Editing an antibody against a DUF3006 protein

Our target is a DUF3006 domain-containing protein from Bacillales, possibly just one domain of it.

Target sequence: MNSNKYTLDRFEDGKAVFLSKEDESKQVLLDDKIVSDLSEGDIVKLHVDPEGKWAVQCKLEDETAERKKEVNDLIEKLKNK

We start from this antibody Fv, numbered sequentially along each chain: VH: EVQLVESGGGLVQPGGSLRLSCAASGFNFSDYAISWVRQAPGKGLEWVASIIIPVNYTDYADSVKGRFTISADTSKNTAYLQMNSLRAEDTAVYYCARMSLSFLRADLWGQGTLVTVSS VL: DIQMTQSPSSLSASVGDRVTITCRASQDIDSYLAWYQQKPGKAPKLLIYSASRLYSGVPSRFSGSGSGTDFTLTISSLQPEDFATYYCQQLYNSSGTFGQGTKVEIK

The site has two parts: a largely polar stretch of strands and loops, including target D9, R10, E12, E24 and E40, and a helix carrying target V71, L74, I75 and L78, followed by a lysine-rich tail. All structures and binding effects here are model predictions, not experimental findings. Each step edits the template, meaning the best design so far.

1. We begin with heavy Y57K, heavy R98K and light Y32S. Heavy Y57 packs on target K79 and hydrogen-bonds to its backbone, heavy R98 grazes target E40, and light Y32 lies against target L74 and K77. By the model, binding becomes far less likely. Heavy K98 pairs with target E40, but heavy K57 loses the hydrogen bond, light S32 loses contact, and light-chain backbone bonds to the helix disappear, suggesting a loosened grip.

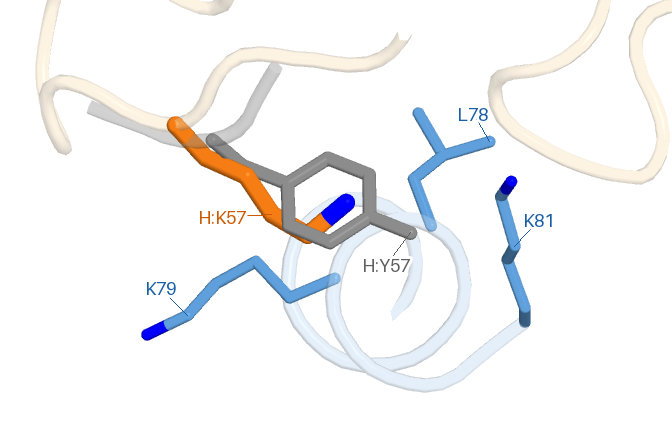
Heavy Y57K near target K79 and K81, with the old side chain gray, the new one orange and the target blue. Here and below, any dashes link polar atoms that lie close in one sampled model; some don't hold up in repeat predictions, and the text doesn't count them.

2. Next come heavy S102D, light S56D and light Y92P, whose original residues make backbone hydrogen bonds to target R67, R10 and K77, respectively. The model finds this variant much less likely to bind. It cannot place the antibody reliably, so we can only speculate that aspartate suits this acidic neighborhood poorly, or that proline distorts its loop.

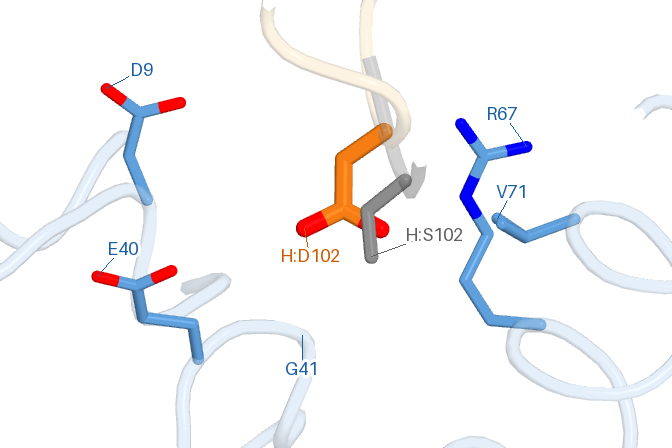
Heavy S102D with target D9, E40 and R67.

3. Now consider heavy Y32H, M99E and L101Y. The tyrosine hydrogen-bonds to target E40, the methionine brushes target L78, and the leucine rests on target I75. The predicted chance of binding drops sharply. Heavy Y101 also reaches target V71, but heavy H32 and E99 hold nothing steadily, and light S94 loses its backbone bond to target L78. Charge near that greasy helix may be costly.

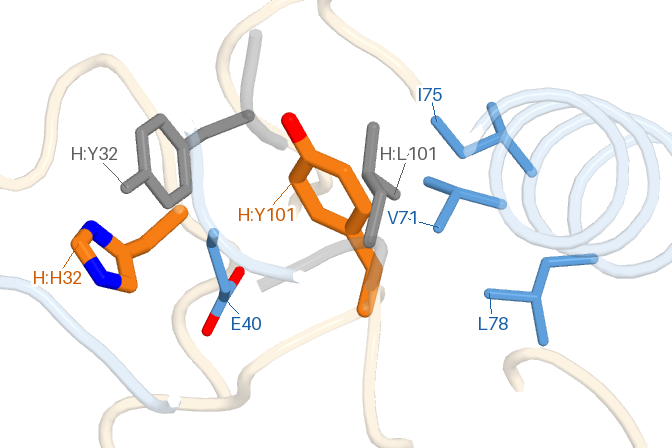
Heavy L101Y and Y32H with target E40, V71 and I75.

4. This step combines heavy Y32L, light Y32F and light S94P, at positions contacting target E40, the L74/K77 pair and the L78 backbone, respectively. Binding is far less likely, by the model. No reliable pose emerges. Proline lacks a backbone NH and leucine lacks a hydroxyl, so lost hydrogen bonds are a plausible cause.

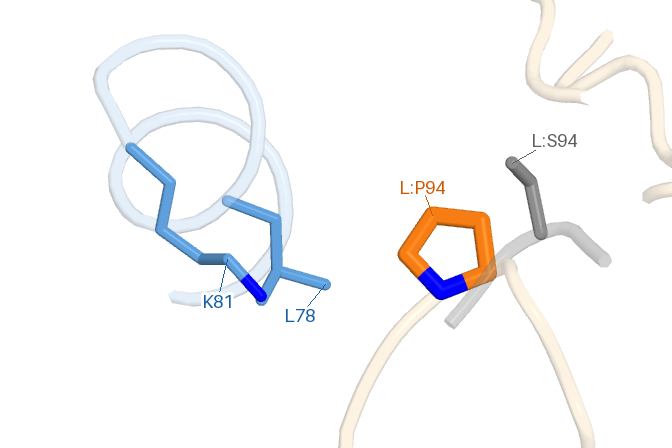
Light S94P beside target L78 and K81.

5. Take heavy I52A, Y57I and D107E. The isoleucine packs on target L78, the tyrosine holds target K79, and the aspartate sits near the like-charged target E40. The model rates binding much less likely. The pose is uncertain, though smaller side chains could leave the helix poorly covered.

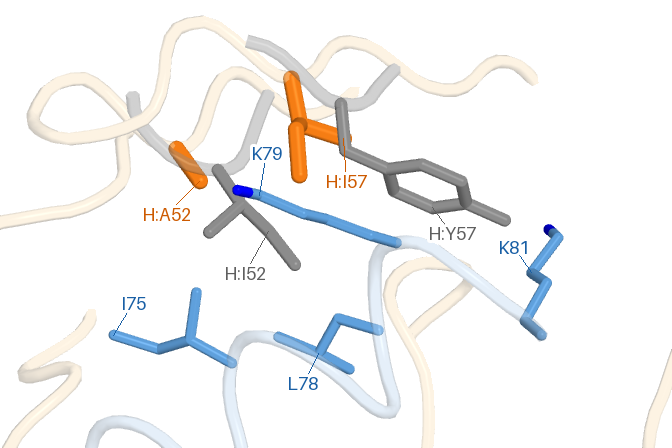
Heavy Y57I and I52A with target I75, L78 and K79.

6. We turn to heavy R98N, light Y55T and light S56K. Heavy R98 only skims target E40, while both light residues hydrogen-bond to target R10. This design is less likely to bind, by the model. Heavy N98 and light T55 make no lasting contact. Light K56 bonds to target Q27 but brings positive charge near target R10, which may repel it.

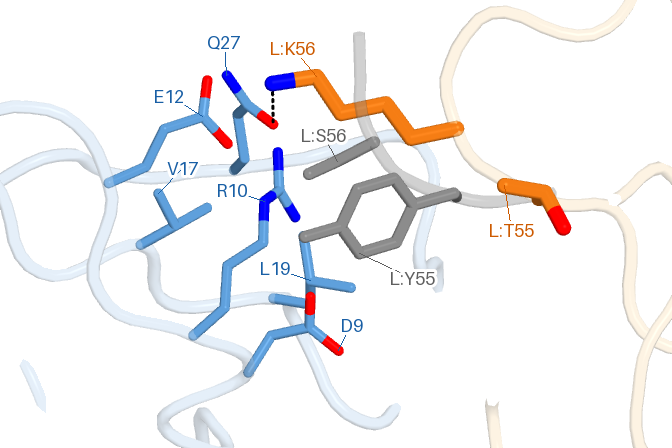
Light S56K and Y55T with target R10, L19 and Q27.

7. Here we have heavy L101F, light Y32Q and light Y92R, replacing residues that touch target I75, L74 and K77. The modelled likelihood of binding falls a long way. Heavy F101 spreads across target V71, I75 and L78, but both new light residues make only glancing contact, and heavy I52 leaves target L78. The ring may displace its neighbors.

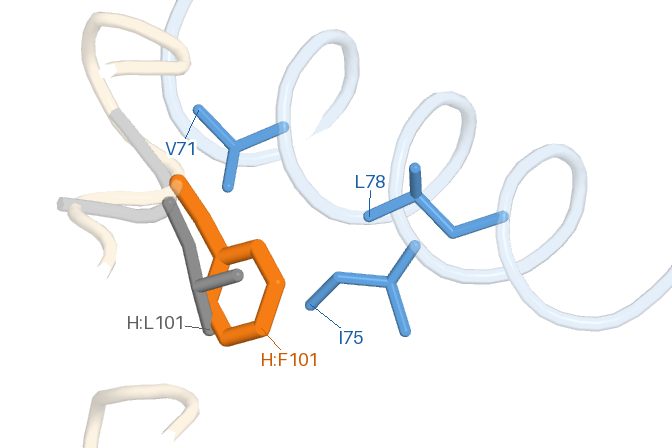
Heavy L101F with target V71, I75 and L78.

8. The edits are heavy L101W, light Y32L and light L91F. Heavy L101 meets target I75, light Y32 covers target L74 and K77, and light L91 grazes target K77 and L78. The model makes binding far less likely. It offers no dependable pose; crowding against the helix is one possibility.

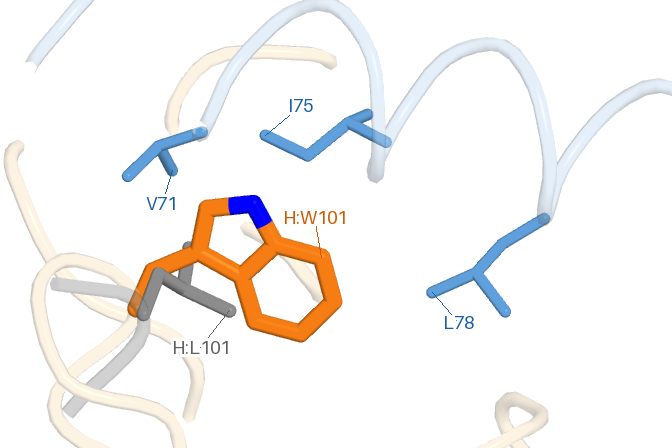
Heavy L101W with target V71, I75 and L78.

9. Now try heavy N56S, light R53S and light N93T. Heavy N56 has no steady partner, light R53 forms a salt bridge with target E24, and light N93 packs on target K81. By the model, binding is about as likely as before. Light S53 hydrogen-bonds to target E24, and light T93 only brushes the target. New light-chain contacts with target S25 and Q27 may offset heavy-chain losses at target D9 and E40. We keep the template.

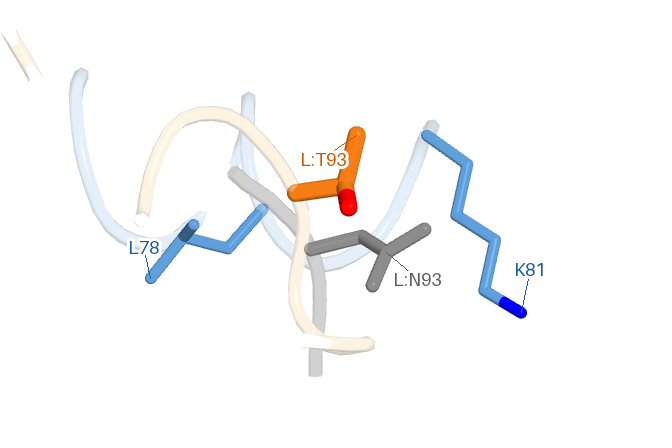
Light N93T beside target L78 and K81.

10. Next are heavy A106T, light R53T and light L54H. Only the arginine has a steady partner, target E24. The result is more likely to bind, by the model, and becomes our template. Heavy T106 makes no steady contact, light T53 packs on target E24 and S25, and light H54 makes a backbone hydrogen bond to target S25. Heavy F103 shifts from target E40 toward L19 and E24. A closer fit to this target loop may outweigh the lost salt bridge.

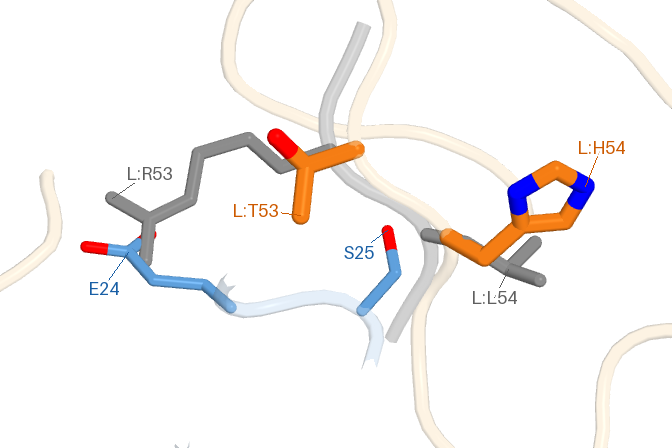
Light R53T and L54H with target E24 and S25.

11. We apply heavy R98T, heavy S102N and light L91R. Heavy R98 now lies near target R10, heavy S102 bonds through its backbone to target R67, and light L91 skims target K77 and L78. Predicted binding becomes much less likely. Heavy N102 keeps that bond, heavy T98 loses touch, and light R91 remains marginal. The contacts explain little, although arginine near target K77 could be unfavorable.

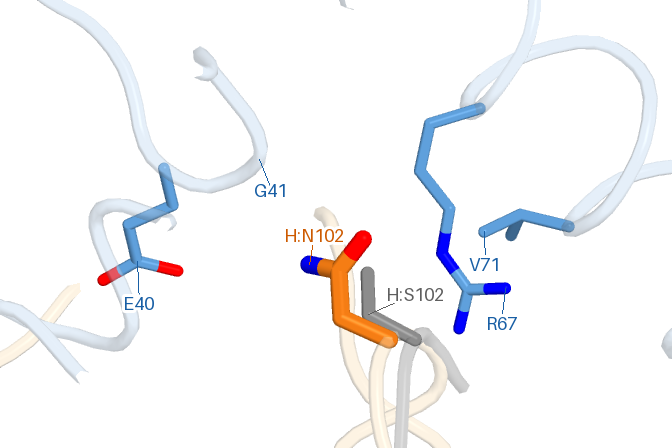
Heavy S102N with target E40, R67 and V71.

12. Consider heavy F103W, light T53S and light S94G. The phenylalanine packs on target T7, D9, L19 and E24, the threonine on target E24 and S25, and the serine bonds to the target L78 backbone. The model judges this far less likely to bind. Light G94 preserves that bond, but heavy W103 turns toward target E40 and R67, and light S53 loses contact. This seems to undo the fit gained in step 10.

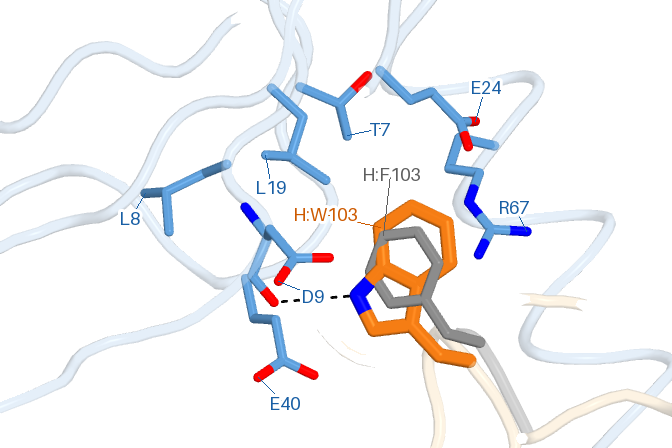
Heavy F103W among target D9, L19, E24, E40 and R67.

13. This time we make heavy Y32D, light T53E and light S94G, at positions touching target E40, E24 and L78, respectively. The chance of binding plunges, by the model. There is no trustworthy pose, but each new acid would face a target glutamate, so repulsion is a reasonable guess.

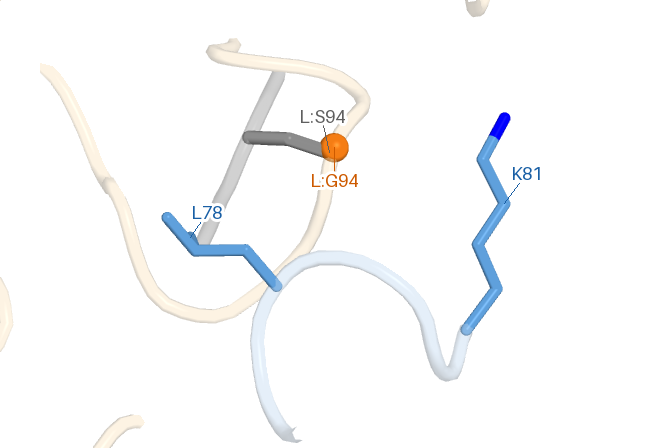
Light S94G beside target L78 and K81.

14. We move to heavy Y57F, heavy R105N and light S95Q. The originals hydrogen-bond to the target K79 backbone, form a salt bridge with target D9, and hydrogen-bond to target K81, respectively. In the model, binding is much less likely. Heavy F57 still packs but lacks the hydroxyl, heavy N105 lets go, and light Q95 only grazes its partner. Losing polar anchors on both parts of the site probably matters.

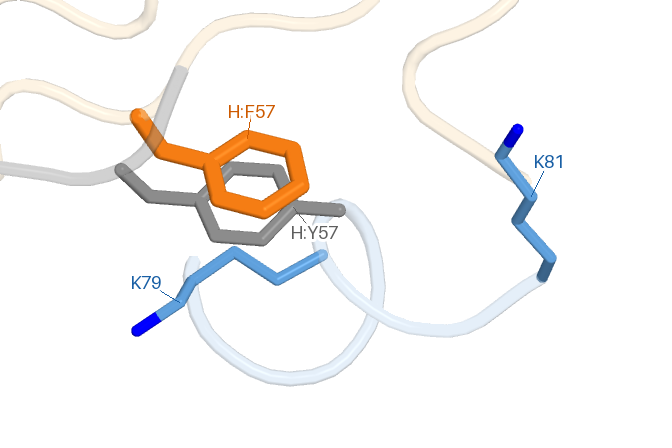
Heavy Y57F with target K79 and K81.

15. Now come heavy G26S, light H54P and light Y55D. The glycine has no steady contact, the histidine bonds to target S25, and the tyrosine packs on and bonds to target R10. By the model, this design is more likely to bind, so it becomes the template. Light D55 loses contact and light P54 packs on target S25. Heavy S26 bonds backbone to backbone with target D13, heavy F27 reaches target E12, and light S56 bonds to the target S25 backbone. The wider footprint may explain the gain.

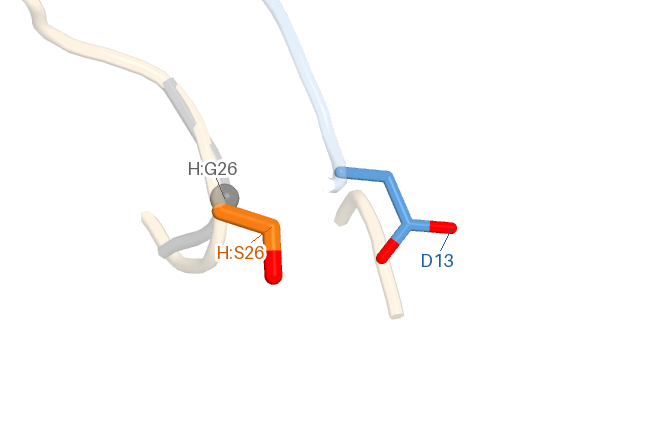
Heavy G26S beside target D13, with the old binder laid onto the new pose.

16. Take light Y32V, S56T and S95A. The tyrosine covers target L74 and K77, light S56 touches target S25 and Q27, and light S95 bonds to target K81. The modelled likelihood of binding is essentially unchanged, and the template stays. Light T56 keeps its contacts, while light V32 and A95 largely give theirs up. A new salt bridge from light D30 to target K77 may compensate.

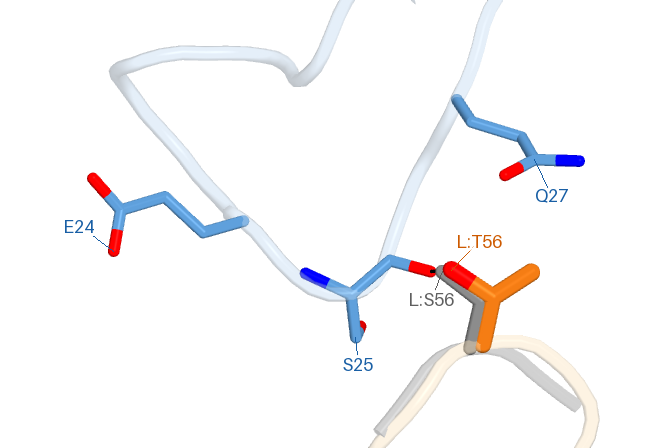
Light S56T with target E24, S25 and Q27.

The best design comes from step 15, carrying heavy G26S and A106T with light R53T, L54P and Y55D. The model places it confidently and finds it far more likely to bind than the start.

Final sequence: VH: EVQLVESGGGLVQPGGSLRLSCAASSFNFSDYAISWVRQAPGKGLEWVASIIIPVNYTDYADSVKGRFTISADTSKNTAYLQMNSLRAEDTAVYYCARMSLSFLRTDLWGQGTLVTVSS VL: DIQMTQSPSSLSASVGDRVTITCRASQDIDSYLAWYQQKPGKAPKLLIYSASTPDSGVPSRFSGSGSGTDFTLTISSLQPEDFATYYCQQLYNSSGTFGQGTKVEIK

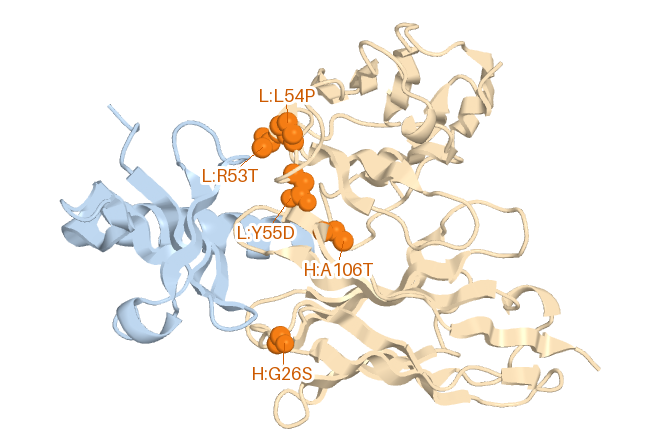
The final complex, with the target pale blue, the binder pale orange and side chains that differ from the start as orange spheres.

So what does this target want? Edits always come in groups, so individual credit remains an inference. Along the helix, the predictions favor aliphatic side chains at heavy I52, V55, L101 and L104, covering target L74, I75 and L78. At the tail, they favor heavy Y57 with its hydroxyl, heavy D59 opposite target K81, and the backbone bond from light S94.

On the polar part, they favor phenylalanine at heavy 103 and arginines at heavy 98 and 105, pairing with target E12 and D9. Compact residues at heavy 26 and light 54 and 56 fit the loops around target D13 and S25. Light R53, Y55, Y32 and S95 appear replaceable in the right company.

The predictions argue against aromatic rings at heavy 101, replacing heavy Y32, proline at light 92 or 94, and new acids facing target E24 or E40.